# Substitutions in a nanobody against an OsmC-like protein

The target, a predicted OsmC-like redox protein from Imperialibacter: MAEATVTPNDANFQVSAKIRQHEVMLDEPEDKGGGDTAPTPSEFVCASLAACTTITLQMYIQHKGWEASVESVNVVYETVDGVGTFRRKVVLAGYTQEQLPRLTSVANSCPIHKMLSKANPIDTEIN

The starting nanobody: EVKLVESGGGLVQPGGSLRLSCAASGSISIFAEMGWYRQTPGKQRDLVADIMSNGATKYGDSVKGRFTISRDNTKNTVYLQMNSLKPEDTAVYYCYGFIAVRGVYWGQGTQVTVSS

The two are predicted to dock like this:
Amino acid sequence: MAEATVTPNDANFQVSAKIRQHEVMLDEPEDKGGGDTAPTPSEFVCASLAACTTITLQMYIQHKGWEASVESVNVVYETVDGVGTFRRKVVLAGYTQEQLPRLTSVANSCPIHKMLSKANPIDTEIN
Amino acid sequence: EVKLVESGGGLVQPGGSLRLSCAASGSISIFAEMGWYRQTPGKQRDLVADIMSNGATKYGDSVKGRFTISRDNTKNTVYLQMNSLKPEDTAVYYCYGFIAVRGVYWGQGTQVTVSS
Repeated sequence: MAEATVTPNDANFQVSAKIRQHEVMLDEPEDKGGGDTAPTPSEFVCASLAACTTITLQMYIQHKGWEASVESVNVVYETVDGVGTFRRKVVLAGYTQEQLPRLTSVANSCPIHKMLSKANPIDTEIN
Repeated sequence: EVKLVESGGGLVQPGGSLRLSCAASGSISIFAEMGWYRQTPGKQRDLVADIMSNGATKYGDSVKGRFTISRDNTKNTVYLQMNSLKPEDTAVYYCYGFIAVRGVYWGQGTQVTVSS
């Protein structure tokens, strides 16, 4: 189970997210009325997919005892003609050609990848 | 709870065959990869075979051509068919499964002994 609670701050559109013992901020760009003091909600979604991909690959590489490593994972979300797409670029170092198909399949197995690639019900309650 | 239970180990003569089973407590679709390692006393575990969720397989060099790994999603079970068994195949065989972000889960192991 994952849970986050968000409360607004005094600055316009700036919010604080409390996640267990951790706290992070989100905001909006100035051209949208925010303060540009923190990443946007959609940027956090991209970061979540990138982080999940990285951790999944690192765990698999450690399990196999391979010398490969994850250099970076970049995720872009864009909408073209009403269709949203995540474009993920994984940069690896030290892998062999025989390892590459395995690492590709493992990257696709991460739970955030699966979460974002299907429709999920969102139940709403307003008090 | 993720649980893996091996069965099918035992004593077999050289040249014989044995089929190991690894039953999961739930759907095996949660595993990005499943497979088998084996261990003899005093040595590290060696890869025997693995199978990815897309069906791709890999075998250790000493077992290639003699062993076959397969999966049955309807029974939530991974199998290791071992043919042309040799005394050096004697080991404890461990089933494992890798779940993204959650890591590796191991079974309890099953003894395979190849001896006349």

The target site was mostly helical, comprising one stretch from C52 to K64 and another from E98 to P111. The nanobody approached it with all three CDR loops and part of its framework. Numbering is sequential along each chain, rather than by an antibody scheme.

Every structure and effect on binding described here was predicted by computer, not measured.

## F98L and V101I

In the binder's CDR3, F98 lay against target T56, M59 and Y60, while V101 touched P111. With both substituted, the modelled interface deteriorated. I101 added target I55 and T56, but L98 exchanged T56 and M59 for H63, and binder Y96 lost its contacts. Leucine may have covered this helix less well than a flat ring.

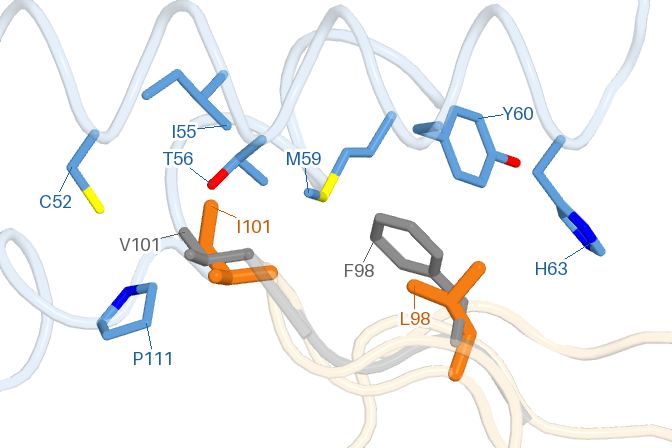
Binder F98L and V101I near target I55, T56, M59, Y60, H63 and P111, with old side chains gray, new ones orange and target residues blue. Only one of the repeated predictions is pictured each time, with dashes for its possible hydrogen bonds; only those that persist from model to model count as bonds in the text.

## M52W and Y96S

Binder M52, in CDR2, rested on target R102, while Y96, in CDR3, touched H63 and hydrogen-bonded to K64. The pair gave a predicted gain and became the best design so far.

W52 spread across target R102, S105, V106 and S109. S96 hardly reached H63, but the binder's framework Y37 now hydrogen-bonded to H63 and K64. The broad tryptophan ring probably buried more surface, and serine may have made room for Y37.

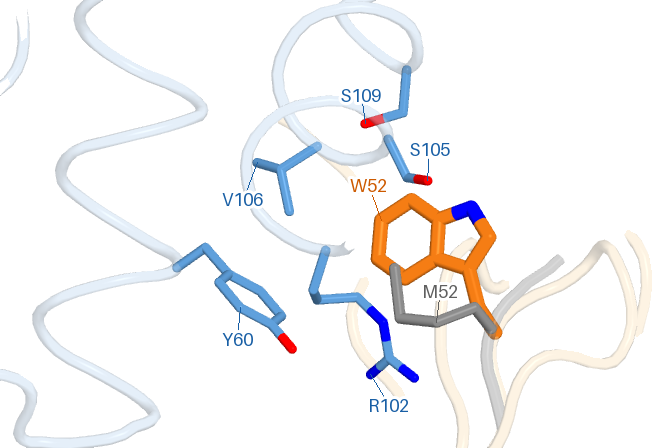
Binder M52W beside target R102, S105, V106 and S109.

## E33D and D50T

Binder E33 (CDR1) and D50 (CDR2) both formed salt bridges with target K64 and R102; E33 also hydrogen-bonded to Y60. A large predicted loss followed, and the nanobody could not be placed reliably. Shortening one acid and removing the other plausibly left the target's positive charges poorly paired.

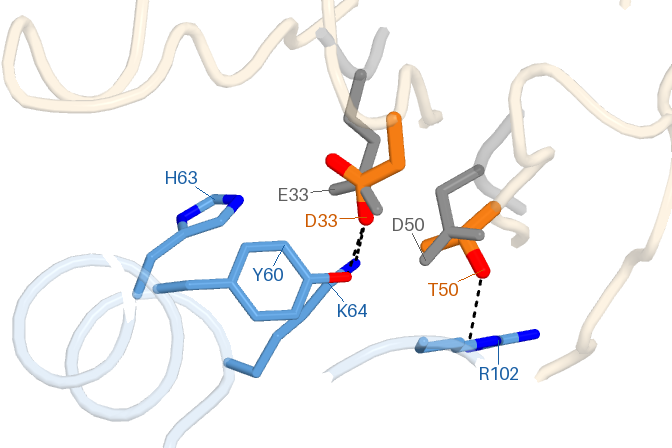
Binder E33D and D50T near target Y60, K64 and R102.

## A56Y and V104I

Binder A56 had a backbone hydrogen bond with target R102, and V104 touched H63. The modelled interface deteriorated sharply. I104 kept its contact, but Y56 only grazed R102, and binder K58 lost touch with that arginine. A bulky ring may have disturbed CDR2.

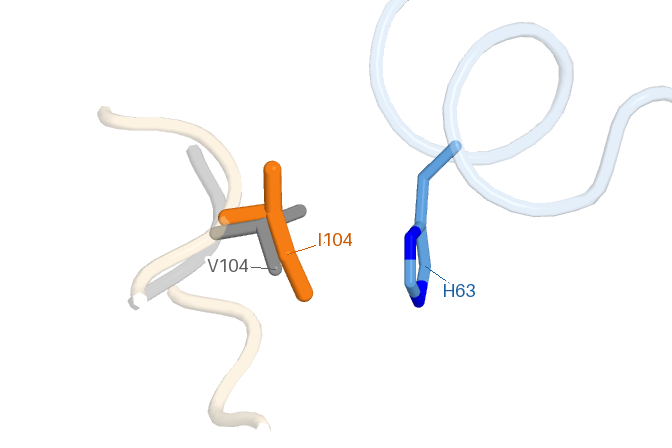
Binder V104I beside target H63.

## A56D and V101I

The next candidate replaced binder A56, with its backbone bond to target R102, and V101, which touched P111. The modelled interface improved, making this the best design so far.

D56 kept the backbone bond and added a salt bridge to R102. The larger I101 reached target C52 and I55 as well as P111. Both charge pairing and nonpolar burial could have helped, although V101I had also appeared in the earlier loss with F98L.

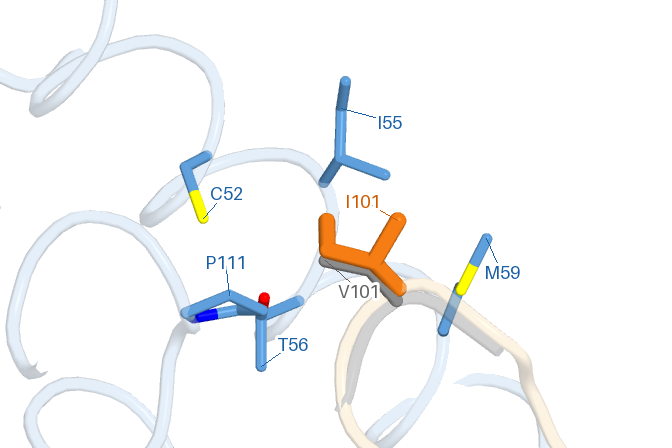
Binder V101I near target C52, I55 and P111.

## W52M and I101T

Binder W52 now covered target Y60, R102, S105, V106 and S109, and I101 touched C52, I55 and P111. Substituting both brought a predicted loss. M52 retained only R102 and S105, and T101 lost C52. Smaller side chains probably left these patches less well covered.

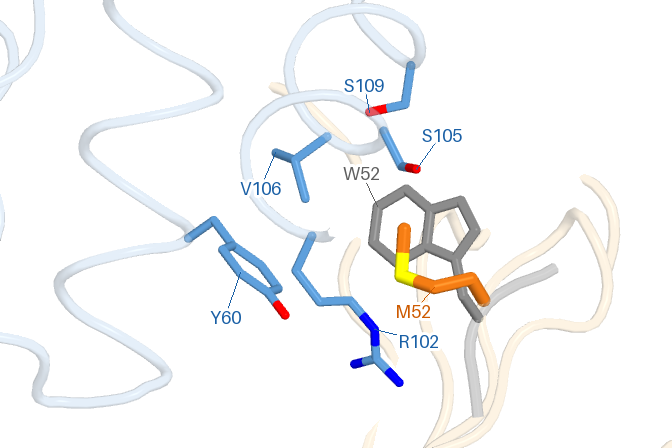
Binder W52M beside target Y60, R102, S105, V106 and S109.

## D50T and D56S

Binder D50 formed salt bridges with target K64 and R102, and D56 with R102. The predicted loss was large. T50 and S56 barely reached the target, and binder K58 lost its hold on E98 and R102. Neutral hydroxyls apparently could not stand in for both charges.

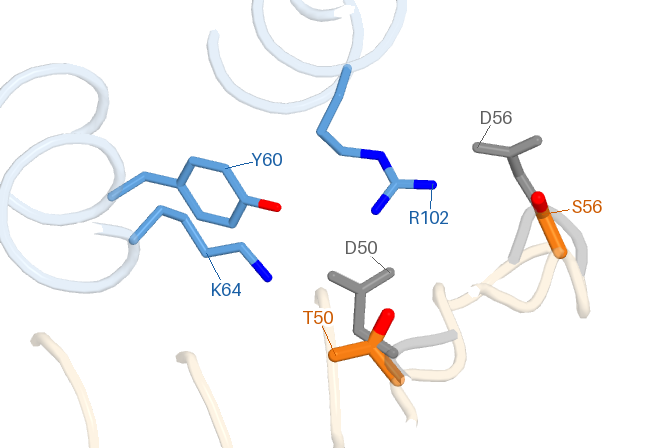
Binder D50T and D56S near target K64 and R102.

## D50I and N54S

This candidate replaced binder D50, the partner of target K64 and R102, and N54, which brushed S105. The modelled interface deteriorated greatly, with no dependable binding arrangement. Placing a hydrocarbon beside two positive charges was the likelier cause, since N54 had made so little contact.

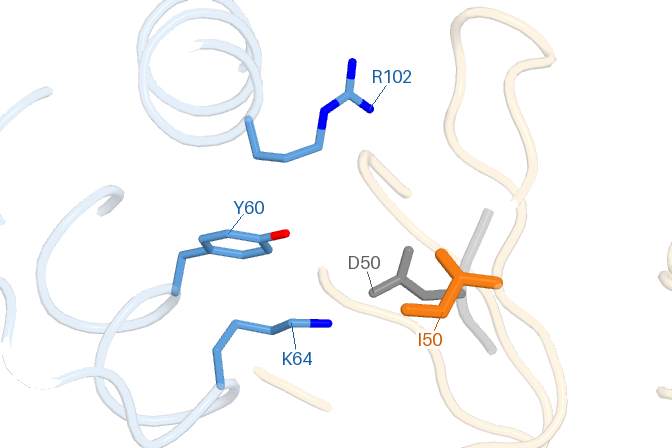
Binder D50I near target K64 and R102.

## D50Y and F98I

Binder D50, paired with target K64 and R102, was changed alongside F98, which lay against M59 and Y60. The result was a large predicted loss and an uncertain placement. Losing either the charge or the flat ring at 98 could have been responsible.

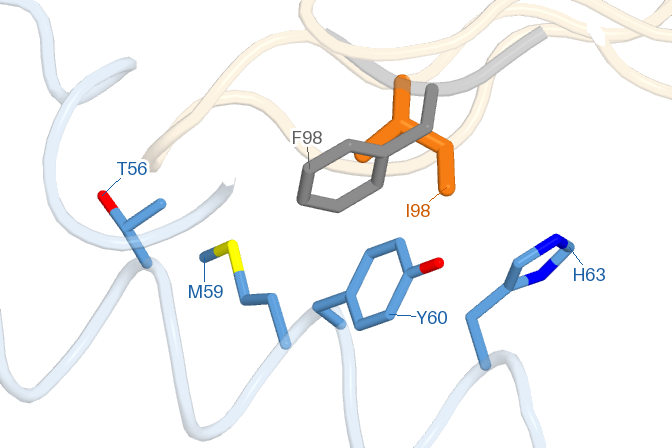
Binder F98I near target M59 and Y60.

## D50Y and I101N

Here binder D50 was substituted with I101, which touched target C52, I55 and P111. The modelled interface deteriorated markedly. Y50 leaned on target K64 without a salt bridge, and binder E33 lost its bridge to R102. N101 made a backbone hydrogen bond with T56 but left C52 and I55. Even a new salt bridge from binder K58 to target E98 apparently could not compensate.

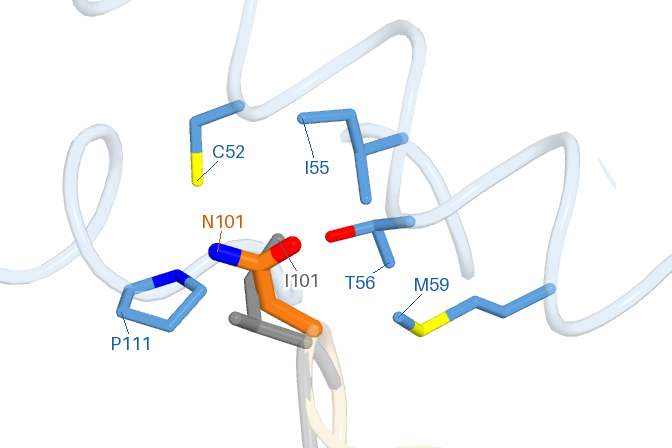
Binder I101N near target C52, I55, T56 and P111.

## A100D and G103L

In CDR3, A100 touched target T56, and G103 skimmed M59. These substitutions produced a large predicted loss. D100 reached P111 and formed a salt bridge with target K114, but L103 found no stable partner, and binder I101 lost C52. The loop may have needed small residues to sit properly.

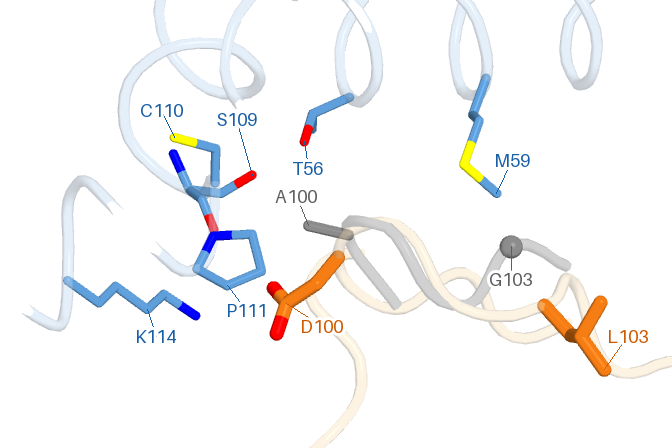
Binder A100D and G103L near target T56, M59, P111 and K114.

## T57W and A100M

Binder T57 scarcely met target R102, while A100 rested on T56. The modelled interface deteriorated substantially. M100 added target V106, S109 and P111, whereas W57 gained nothing. Binder D56 lost its salt bridge and W52 lost S109, suggesting that the added bulk displaced useful contacts.

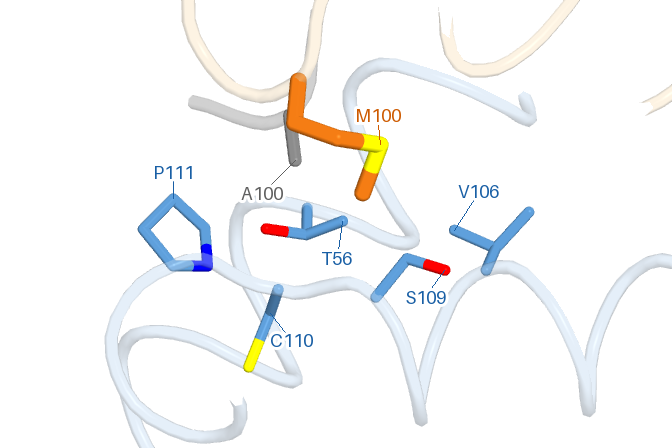
Binder A100M near target T56, V106, S109 and P111.

## E33Y and N54S

Binder E33 engaged target Y60, K64 and R102, whereas N54 only brushed S105. This candidate showed a large predicted loss and no trustworthy placement. Removing the acid was the likelier explanation, although N54S was never tested alone.

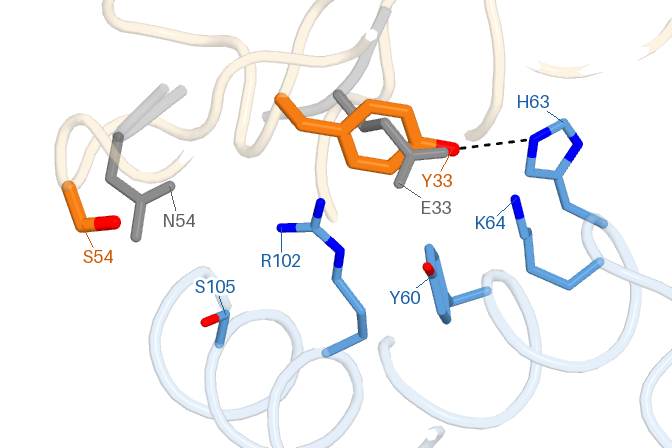
Binder E33Y and N54S near target Y60, K64, R102 and S105.

## S96D and F98Y

Binder S96 hardly touched target H63, and F98 contacted M59 and Y60. The outcome was a predicted loss. D96 hydrogen-bonded to H63, and Y98 to the backbone of T56, but the M59 contact disappeared. The new bonds may not have repaid the cost of stripping water from polar groups.

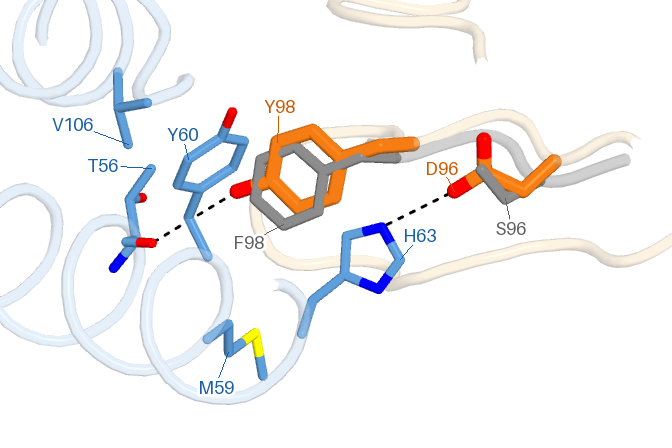
Binder S96D and F98Y near target T56, M59, Y60 and H63.

## A32S and W52F

Binder A32, in CDR1, grazed target S109, while W52 spanned Y60, R102, S105, V106 and S109. The modelled interface was essentially unchanged, and the best design so far was retained. F52 lost Y60 and S109, but S32 hydrogen-bonded to S109, and binder N54 to S105. These bonds may have offset the smaller ring.

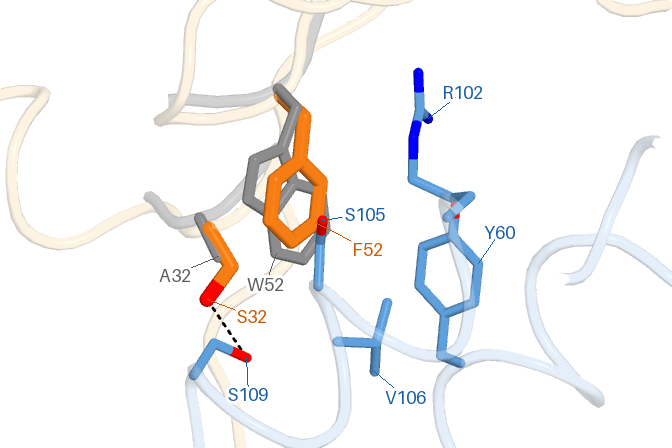
Binder A32S and W52F near target Y60, R102, S105, V106 and S109.

## A100V and V104H

Binder A100 touched target T56, and V104 touched H63. Together, the substitutions caused a large predicted loss. V100 added S109 and P111, and H104 hydrogen-bonded to H63, while binder I101 lost C52 and Y37 no longer lay against H63. Crowding was possible, but the contacts did not clearly explain so large a loss.

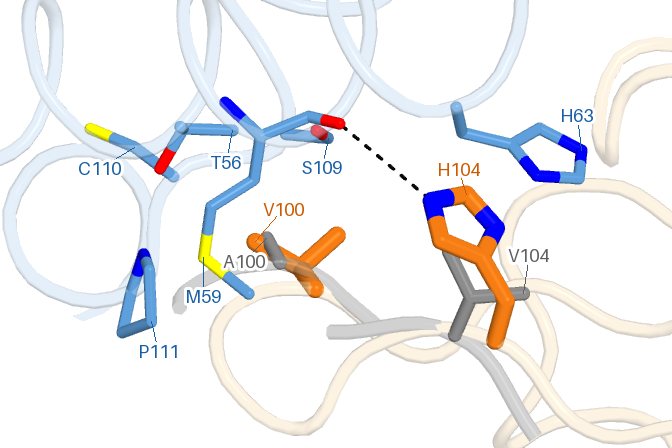
Binder A100V and V104H near target T56, H63, S109 and P111.

## The resulting design

The best design overall carried M52W, Y96S, A56D and V101I. Its confidently modelled interface was a large predicted gain over the start.

Its sequence: EVKLVESGGGLVQPGGSLRLSCAASGSISIFAEMGWYRQTPGKQRDLVADIWSNGDTKYGDSVKGRFTISRDNTKNTVYLQMNSLKPEDTAVYYCSGFIAIRGVYWGQGTQVTVSS

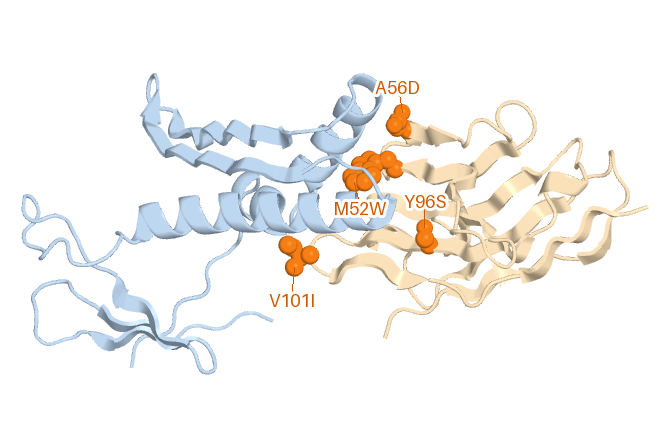
The final complex, with the target pale blue, the binder pale orange and side chains that differ from the start as orange spheres.

## What the predictions favored

The predictions favored acids facing target K64 and R102: binder E33 and D50, supported by D56. Every candidate that altered E33 or D50 suffered a large predicted loss.

Around these charges, they favored an aromatic at binder 52 over the target's R102–S109 helix, phenylalanine at 98 against M59 and Y60, and isoleucine at 101 against C52, I55 and P111. Binder Y37, V104 and W106 met target H63, with a small serine nearby at 96.

The predictions argued against removing the acids, making 101 polar or enlarging A100, even when new contacts appeared. Because substitutions came in pairs, each of these single-position preferences remained an inference.